Binder edits against N-(5'-phosphoribosyl)anthranilate isomerase

The target is N-(5'-phosphoribosyl)anthranilate isomerase from Phycisphaerae.

Target sequence: MTKIKICGCQTPADIQHAAACDVDFVGMVLVPGTIRFVPPNQRPDLVKTARDCNVTLVAVLRNNPKPSTADESRSWYPGDMVQWHGQEDTSWSHVETRPSIRAVAGRHGLLEHANFPCSHVLVDHQNPGSGQPFDWPSLHEVPRPERWLLAGGLNAGNVAEAIRMLQPWGVDVSSGVESAPGVKCADRMMSFADAVRAADASS

Starting minibinder: PRSPRGLTRAELEEIVRERRFGVMALAAWYELNIASGDDDDDDDSDAIGPVDPEIFAEQFEEAMADFREALEEYREA

This is the structural model for those sequences.
């Protein structure tokens, strides 16, 4: 069954709604200057809620300060897993002992990071912000690890086609389940999860 | 003595420490990412979204306000 990650959760309610959809991962964005950023003083509530709901919490980073030790990493970036979405090099694997997601941009990113030491890979849009559709066919022949997630503009309307074409291990969604930028919508989360499960059942 | 919320002095010290960390983490991030001068590579993956200096400024001011409030409560205890 295709795994589901809902990224950009900011409140306990967001996590509770995601958990009610039986998703596998929720993402907590720790990148300042973005609309989905979760400040440090709000992170303990999200950690507790994810634990109470038995959903895996991913600390999502993009060029954040690098910790010196594994204990420091857990303190600065709380969660069950870490996602590296920027220019983080392999030296991050020396200070991180939790399962990790290396995010890459399309075909080129997959090839560039083929040997990155991580437990999962997340394939994002080849040109973020271009407004263009994700070029899914460009990924057909590119090697990738078994545990890979497809991201980049997914929603309830397009995710079934993406699953049929690429058969990813999982899918990641953020704005596609929001009623406004940064505002998660419980109904859209359920519609997304239903679309993923319908695609799996038809295969 | 206790704060108006009934917190011990040790609990208030921990809150002050947390709020100070919040401010320092934002400042460290700013130095690391703004000093680069390259604004084209951080655009707008769906998972994270673009960096907006006005949003950063609001987040920084909120962190500062939270820190000042915690420090004031600690000093009044």
């Amino acid at each position: 069954m295709t795994k589901i990650k809902i990224c950009g959760c900011q409140t306990p309610a967001d996590i509770q709604h995601a958990a009610a959809c039986d998703v596998d991962f929720v993402g907590m964005v720790l990148v300042p200057g973005t609309i989905r950023f979760v400040p440090p003083n709000q992170r303990p509530d999200l950690v507790k809620t994810a634990r109470d709901c038995n959903v895996t919490l991913v600390a999502v980073l993009r060029n954040n300060p690098k910790p010196s030790t594994a204990d420091e990493s857990r303190s600065w970036y709380p969660g069950d897993m870490v996602q590296w979405h920027g220019q983080e090099d392999t030296s991050w694997s020396h200070v991180e002992t939790r399962p990790s997601i290396r995010a890459v941009a399309g075909r080129h990113g997959l090839l560039e990071h083929a040997n990155f030491p991580c437990s999962h890979v997340l394939v994002d849009h080849q040109n973020p912000g271009s407004g263009q559709p994700f070029d899914w066919p460009s990924l057909h022949e590119v090697p990738r690890p078994e545990r890979w997630l497809l991201a980049g503009g997914l929603n309830a309307g397009n995710v079934a086609e993406a699953i049929r074409m690429l058969q990813p291990w999982g899918v990641d969604v953020s704005s596609g389940v929001e009623s406004a930028p940064g505002v998660k919508c419980a109904d859209r989360m359920m519609s997304f999860a239903d679309a993923v499960r319908a695609a799996d059942a038809s295969s | 003595p206790r704060s108006p919320r009934g917190l011990t002095r040790a609990e208030l010290e921990e809150i002050v420490r947390e709020r100070r960390f919040g401010v320092m983490a934002l400042a460290a991030w700013y130095e690391l990412n703004i000093a680069s001068g390259d604004d084209d590579d951080d655009d707008d993956s769906d998972a994270i979204g673009p960096v907006d200096p006005e949003i950063f400024a609001e987040q920084f001011e909120e962190a500062m306000a939270d820190f000042r409030e915690a420090l004031e409560e600690y000093r009044e205890a």

All structures and binding outcomes here are computational estimates, and none has been measured.

1. The first design changes F to I at position 21, A to E at 28, G to E at 49 and D to S at 66, and ranks lower than the start. In the binder's loop, E49 gains a salt bridge to target R36 and a hydrogen bond to the backbone of target I35. However, I21 no longer reaches target P40, S66 drops the hydrogen bond to target N41, and binder D46 loses target S174. These losses may outweigh the gains.

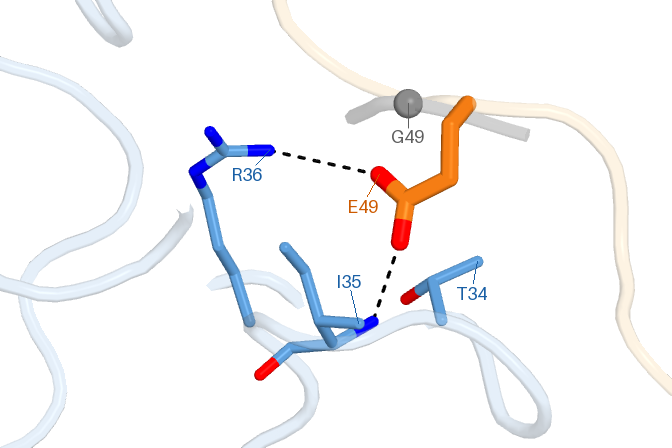
G to E at position 49, with the old residue in gray, the new one in orange and target T34, I35 and R36 in blue. Only one of the repeated predictions is pictured each time, with dashes for its possible hydrogen bonds; a bond that most other predictions lack is treated as absent in the text.

2. With R to Y at position 19, W to V at 29, I to F at 48 and V to Q at 51, predicted binding falls far below the start. F48 meets the same target residues as isoleucine, while Y19 and Q51 add hydrogen bonds. The small V29 gives up target V31 and N64, and binder L32 and N33 lose their contacts too, suggesting that this end of the first helix needs a larger anchor.

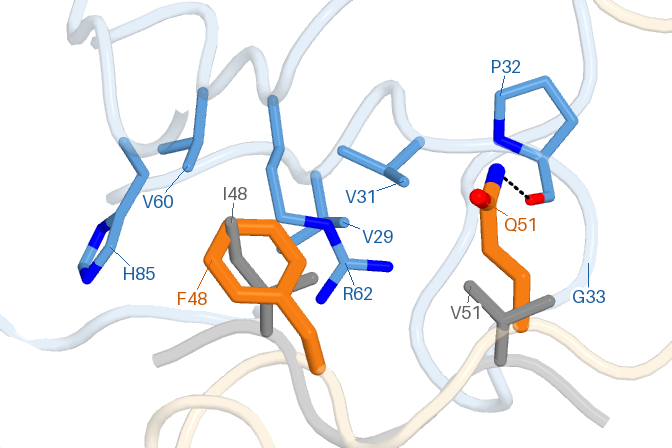
I to F at position 48 and V to Q at 51, with target V29, V31, P32, G33, V60, R62 and H85.

3. Changing E to Q at position 18 and F to E at 21 leaves predicted binding about unchanged. Position 18 makes no lasting contact either way. Binder F21 rests against target P40 and W76, whereas E21 only grazes W76, so the ring seems dispensable. The start remains the working design.

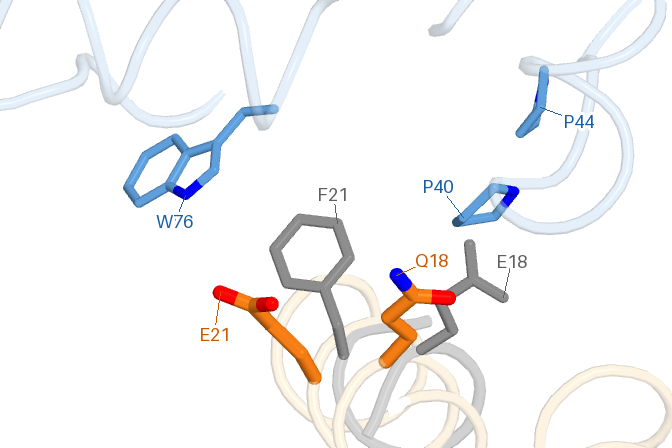
F to E at position 21 and E to Q at 18, with target P40, P44 and W76.

4. The edits N to L at position 33 and D to Q at 46 reduce computed binding. Leucine's side chain cannot replace the hydrogen bond from binder N33 to the backbone of target N63. In the loop, Q46 retains some bonding to target S174 and S175 but loses aspartate's side-chain bonds to their backbone. Either loss could be responsible.

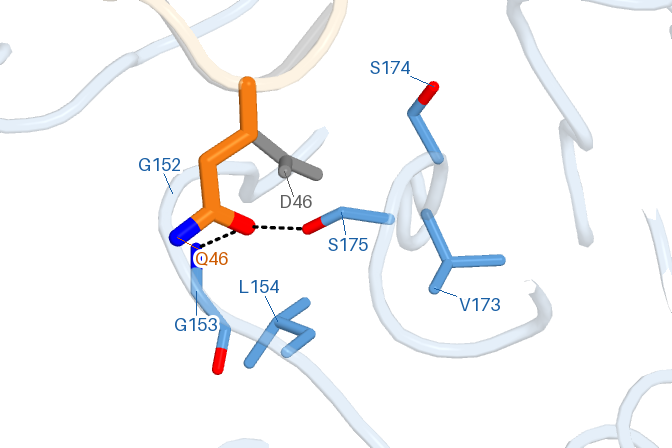
D to Q at position 46, near target G153, V173, S174 and S175.

5. This design combines E to Q at position 18, F to E at 21, W to F at 29 and I to L at 55. It ranks higher and becomes the working design. F29 covers the same target patch as tryptophan (V31, P32, N64 and P65), while L55 in the second helix extends its reach from target G33 to T34 and I35. E21 now hydrogen-bonds to target S75. The first two edits are neutral as a pair in design 3, so the gain probably involves position 29, position 55 or both.

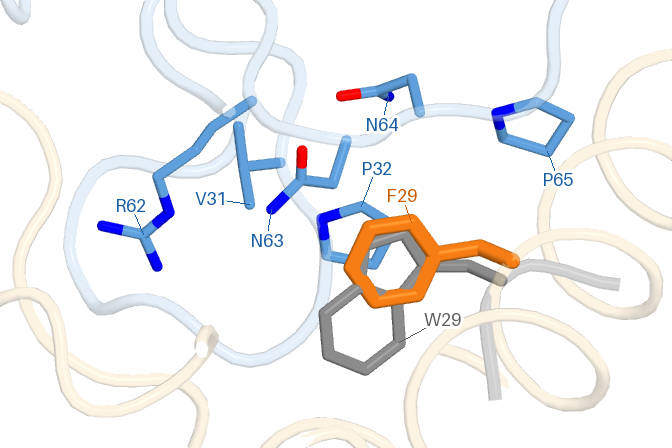
W to F at position 29, beside target V31, P32, N64 and P65.

6. With G to D at position 49 and F to N at 56, the binder is predicted to bind far worse. D49 adds contacts with target T34 and I35, and N56 still touches target P32. Elsewhere, binder N33 loses its hydrogen bond, and binder E21 sits near the like charge of target E72. The loop may need glycine's flexibility, or the second helix its aromatic ring.

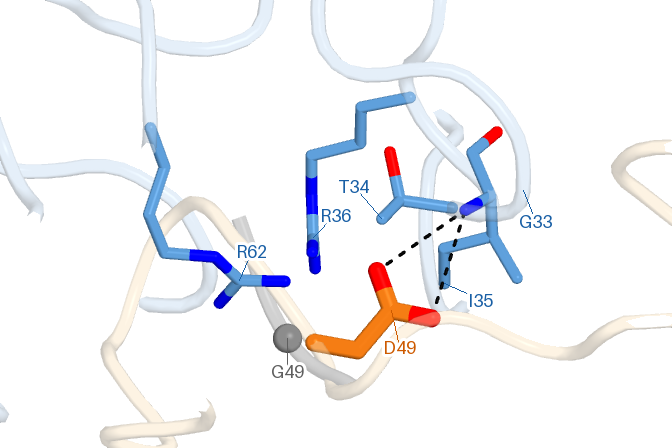
G to D at position 49, with target T34, I35 and R62.

7. Next come R to Y at position 17, A to R at 25, S to K at 45 and Q to E at 59, and the ranking hardly moves. K45 leaves target H85, but binder D46 picks it up and forms a salt bridge with target R62. E59 keeps the hydrogen bond to the backbone of target G33 while losing that to T34. Gains and losses plausibly cancel, and the edits are not kept.

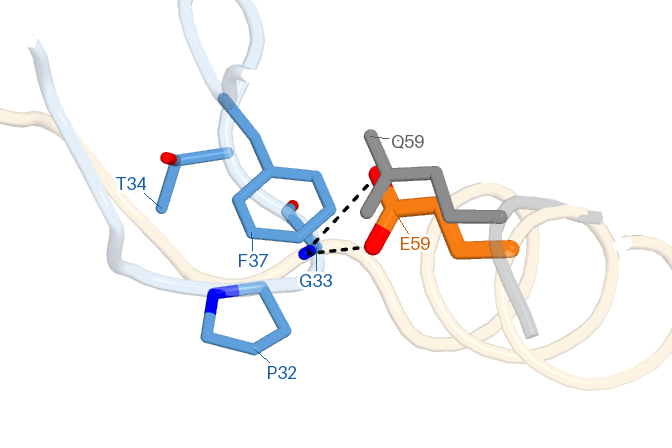
Q to E at position 59, with target P32, G33, T34 and F37.

8. Changing F to Y at position 29 and Q to R at 59 sends computed binding down sharply. Y29 retains its predecessor's contacts and adds target N63. R59 still lies against target F37 but loses glutamine's hydrogen bonds to the target backbone at G33 and T34, which makes it the likelier cause.

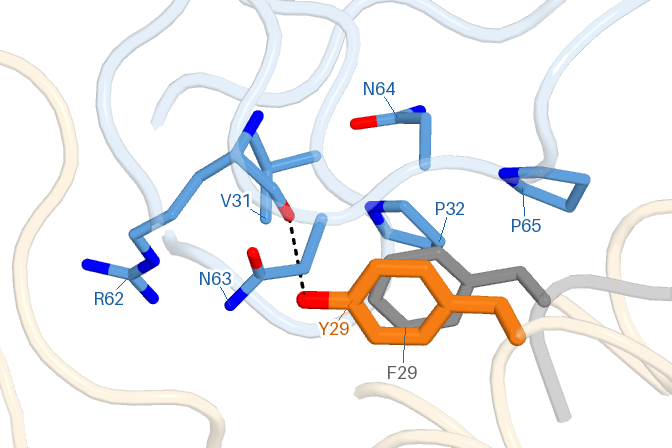
F to Y at position 29, with target V31, P32, N63, N64 and P65.

9. A design with E to Q at position 21 and N to P at 33 is much less likely to bind, by the model. Q21 stays in touch with target S75 and W76. P33 loses the hydrogen bond to target N63, and binder F29 slips off target V31. Proline lacks a backbone NH, so it may also distort the helix end.

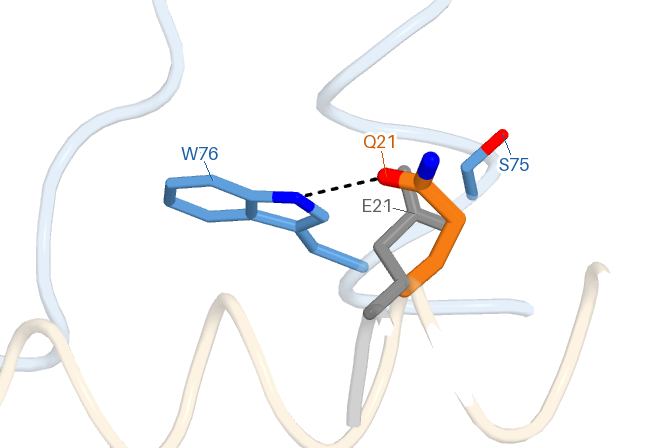
E to Q at position 21, beside target S75 and W76.

10. With L to R at position 55 and Q to F at 59, the design ranks far lower. R55 touches only target G33, giving up T34 and I35. F59 lies against target F37, P39 and P40, but this wider nonpolar contact apparently cannot replace glutamine's hydrogen bonds to the target backbone.

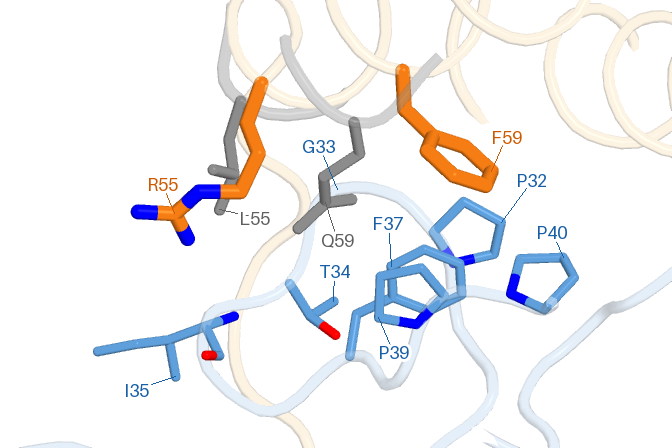
Q to F at position 59 and L to R at 55, with target G33, T34, I35, F37, P39 and P40.

11. The edits E to F at position 21 and L to H at 26 lower predicted binding. F21 contacts target W76 and Y77 but cannot hydrogen-bond to S75. H26 keeps target P32 and F37 and loses P40. Since F and E look interchangeable at 21 in design 3, a polar histidine on this nonpolar patch is the stronger suspect.

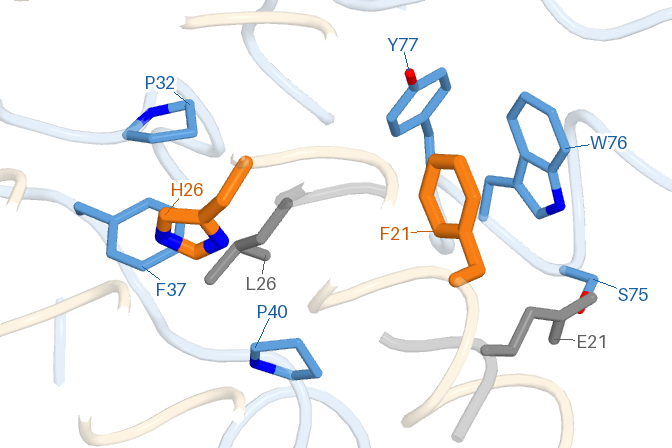
L to H at position 26 and E to F at 21, with target P32, F37, P40, S75, W76 and Y77.

12. After D to E at position 44 and I to M at 48, computed binding holds about level. The longer E44 reaches target P128 and G129. M48 fills much the same pocket as isoleucine, lined by target V29, V31, V60, R62 and H85, though it misses T34. The pocket seems to accept a flexible hydrophobic substitute, but neither edit is carried forward.

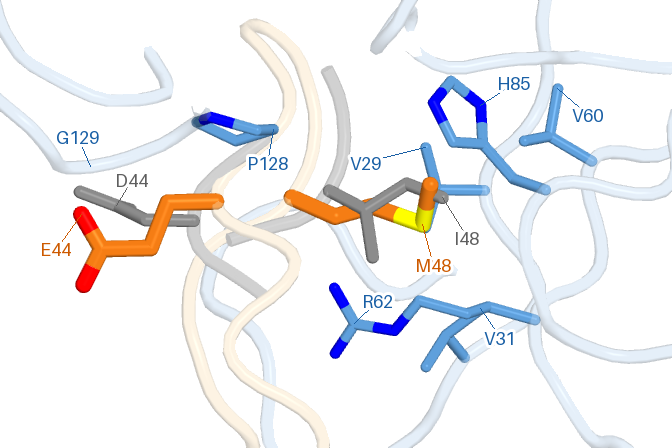
I to M at position 48 and D to E at 44, with target V29, V31, V60, R62, H85, P128 and G129.

13. This design has L to S at position 26, G to N at 49 and F to L at 56, and predicted binding is greatly reduced. The small, polar S26 abandons target P32, F37 and P40, while L56 still meets P32. N49 bonds to the backbone of target I35, as E49 and D49 do. All three replacements of glycine appear in lower-ranked designs, though never alone.

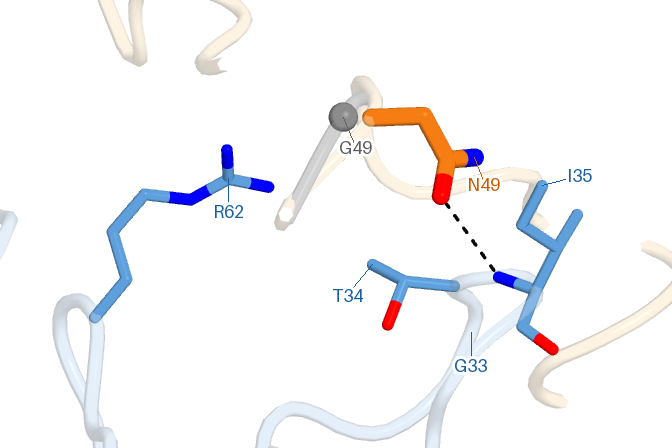
G to N at position 49, with target G33, T34, I35 and R62.

14. Changing R to L at position 19 and R to G at 20 improves predicted binding, and both edits join the working design. L19 adds target P40 to the existing contact with N41, and binder Q18 gains a hydrogen bond to the P40 backbone. Leucine plausibly suits the nonpolar proline ring. Position 20 has no stable target contact before or after, so any contribution from it is probably indirect.

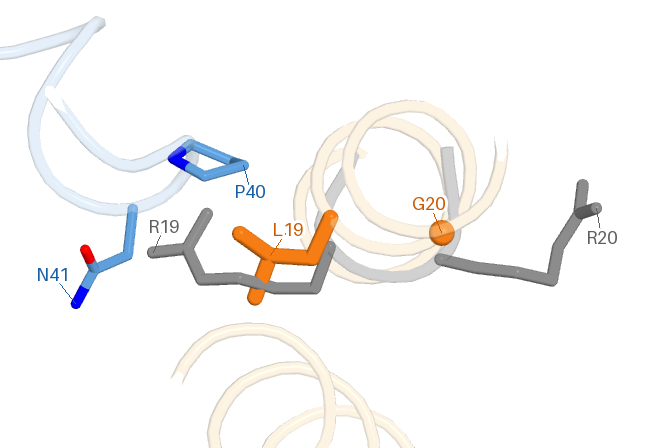
R to L at position 19 and R to G at 20, with target P40 and N41.

15. With E to D at position 21 and L to T at 55, the design ranks about level and is not kept. D21 preserves the contacts with target S75 and W76. T55 loses target T34 and I35, while binder A63 picks up target P40. Leucine's extra reach therefore seems not to be essential.

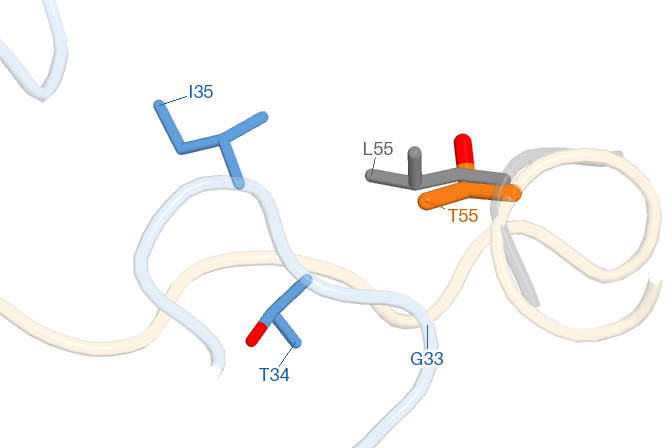
L to T at position 55, with target G33, T34 and I35.

16. The edits R to W at position 17, L to F at 26, L to F at 55 and D to S at 66 bring a large drop in computed binding. W17 loses arginine's hydrogen bond to target S75. Binder E21 also loses S75 and sits near the negative target E72, and binder Q18 lets go of target P40. The new phenylalanines reach no additional target residues, and S66 keeps target N41, so disrupted bonding along the first helix is one possible explanation.

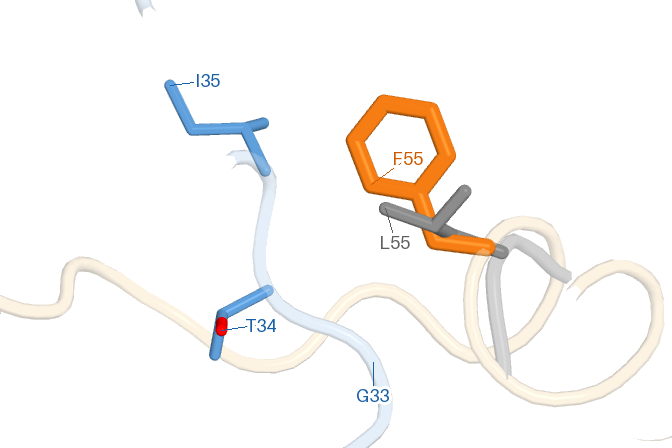
L to F at position 55, with target G33, T34 and I35.

17. A design with D to G at position 44, L to T at 55 and Q to F at 59 is predicted to bind much worse. Position 44 stays at the fringe of the interface, and T55 is tolerated in design 15. That points to F59, which again forfeits the bonds to target G33 and T34. Binder Q18 and L19 also lose their hold around target P40 and N41.

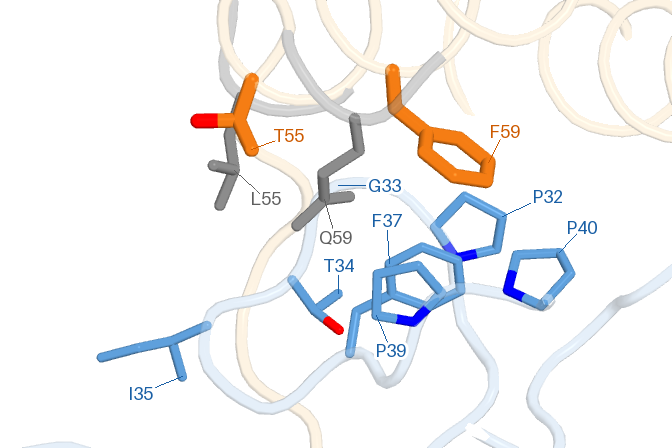
Q to F at position 59 and L to T at 55, with target G33, T34, I35, F37 and P40.

18. With A to V at position 25, L to M at 26 and S to P at 36, computed binding goes up, and the edits are kept. V25 adds target P65 and Y77 to alanine's contact with W76, and M26 reaches target P40 as well as P32 and F37. Both plausibly fill space against these rings. Binder P36 makes no lasting contact but might stiffen the loop, so no single edit can take the credit.

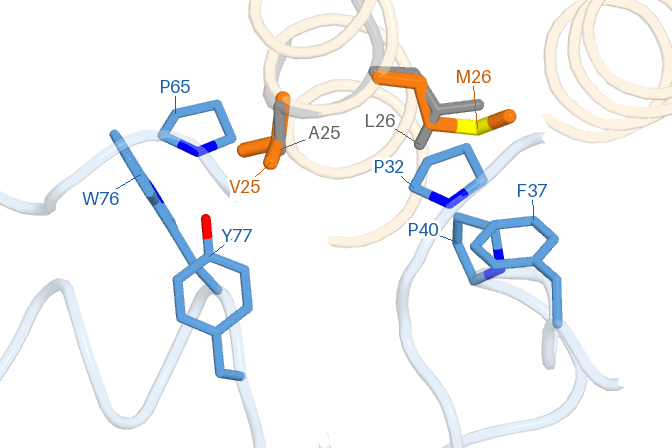
L to M at position 26 and A to V at 25, with target P32, F37, P40, P65, W76 and Y77.

Design 18 is the best overall, carrying the edits of designs 5, 14 and 18. It ranks far higher than the start, and its interface is predicted with confidence.

Final sequence: PRSPRGLTRAELEEIVRQLGEGVMVMAAFYELNIAPGDDDDDDDSDAIGPVDPELFAEQFEEAMADFREALEEYREA

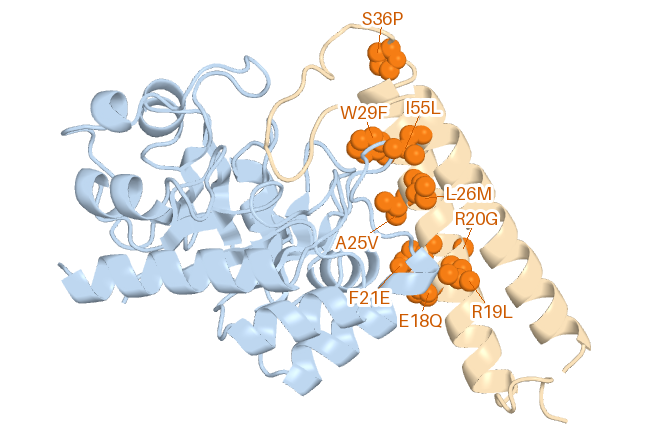
The final complex, with the target in pale blue, the binder in pale orange and side chains that differ from the start as orange spheres.

Along the binder's first helix, the predictions favor nonpolar side chains against the target's prolines and aromatic rings: L19 on target P40, V25 on target P65, W76 and Y77, M26 on target P32, F37 and P40, and an aromatic F29 between target P32 and P65. Hydrogen bonds flank this patch, from binder R17 and an acidic residue at 21 to target S75, and from binder Q18 and N33 to the target backbone at P40 and N63.

In the binder's loop, they favor aspartate at 46 for target S174 and S175, isoleucine or methionine in the pocket at 48, and glycine at 49, whose backbone bonds to target R62. Binder D52 pairs its backbone with that of target G33. In the second helix, position 59 does best with glutamine or glutamate, which also bond to G33. Position 55 accepts leucine or threonine, and the best design retains F56 against target P32 and D66 bonded to target N41.

The predictions argue against arginine or phenylalanine at binder position 59, polar residues at 26, a small residue at 29, and replacing N33, D46 or G49, although each of these is inferred from edits made in combination. On this target, added contacts often fail to improve predicted binding when hydrogen bonds to the backbone of its loops are lost along the way.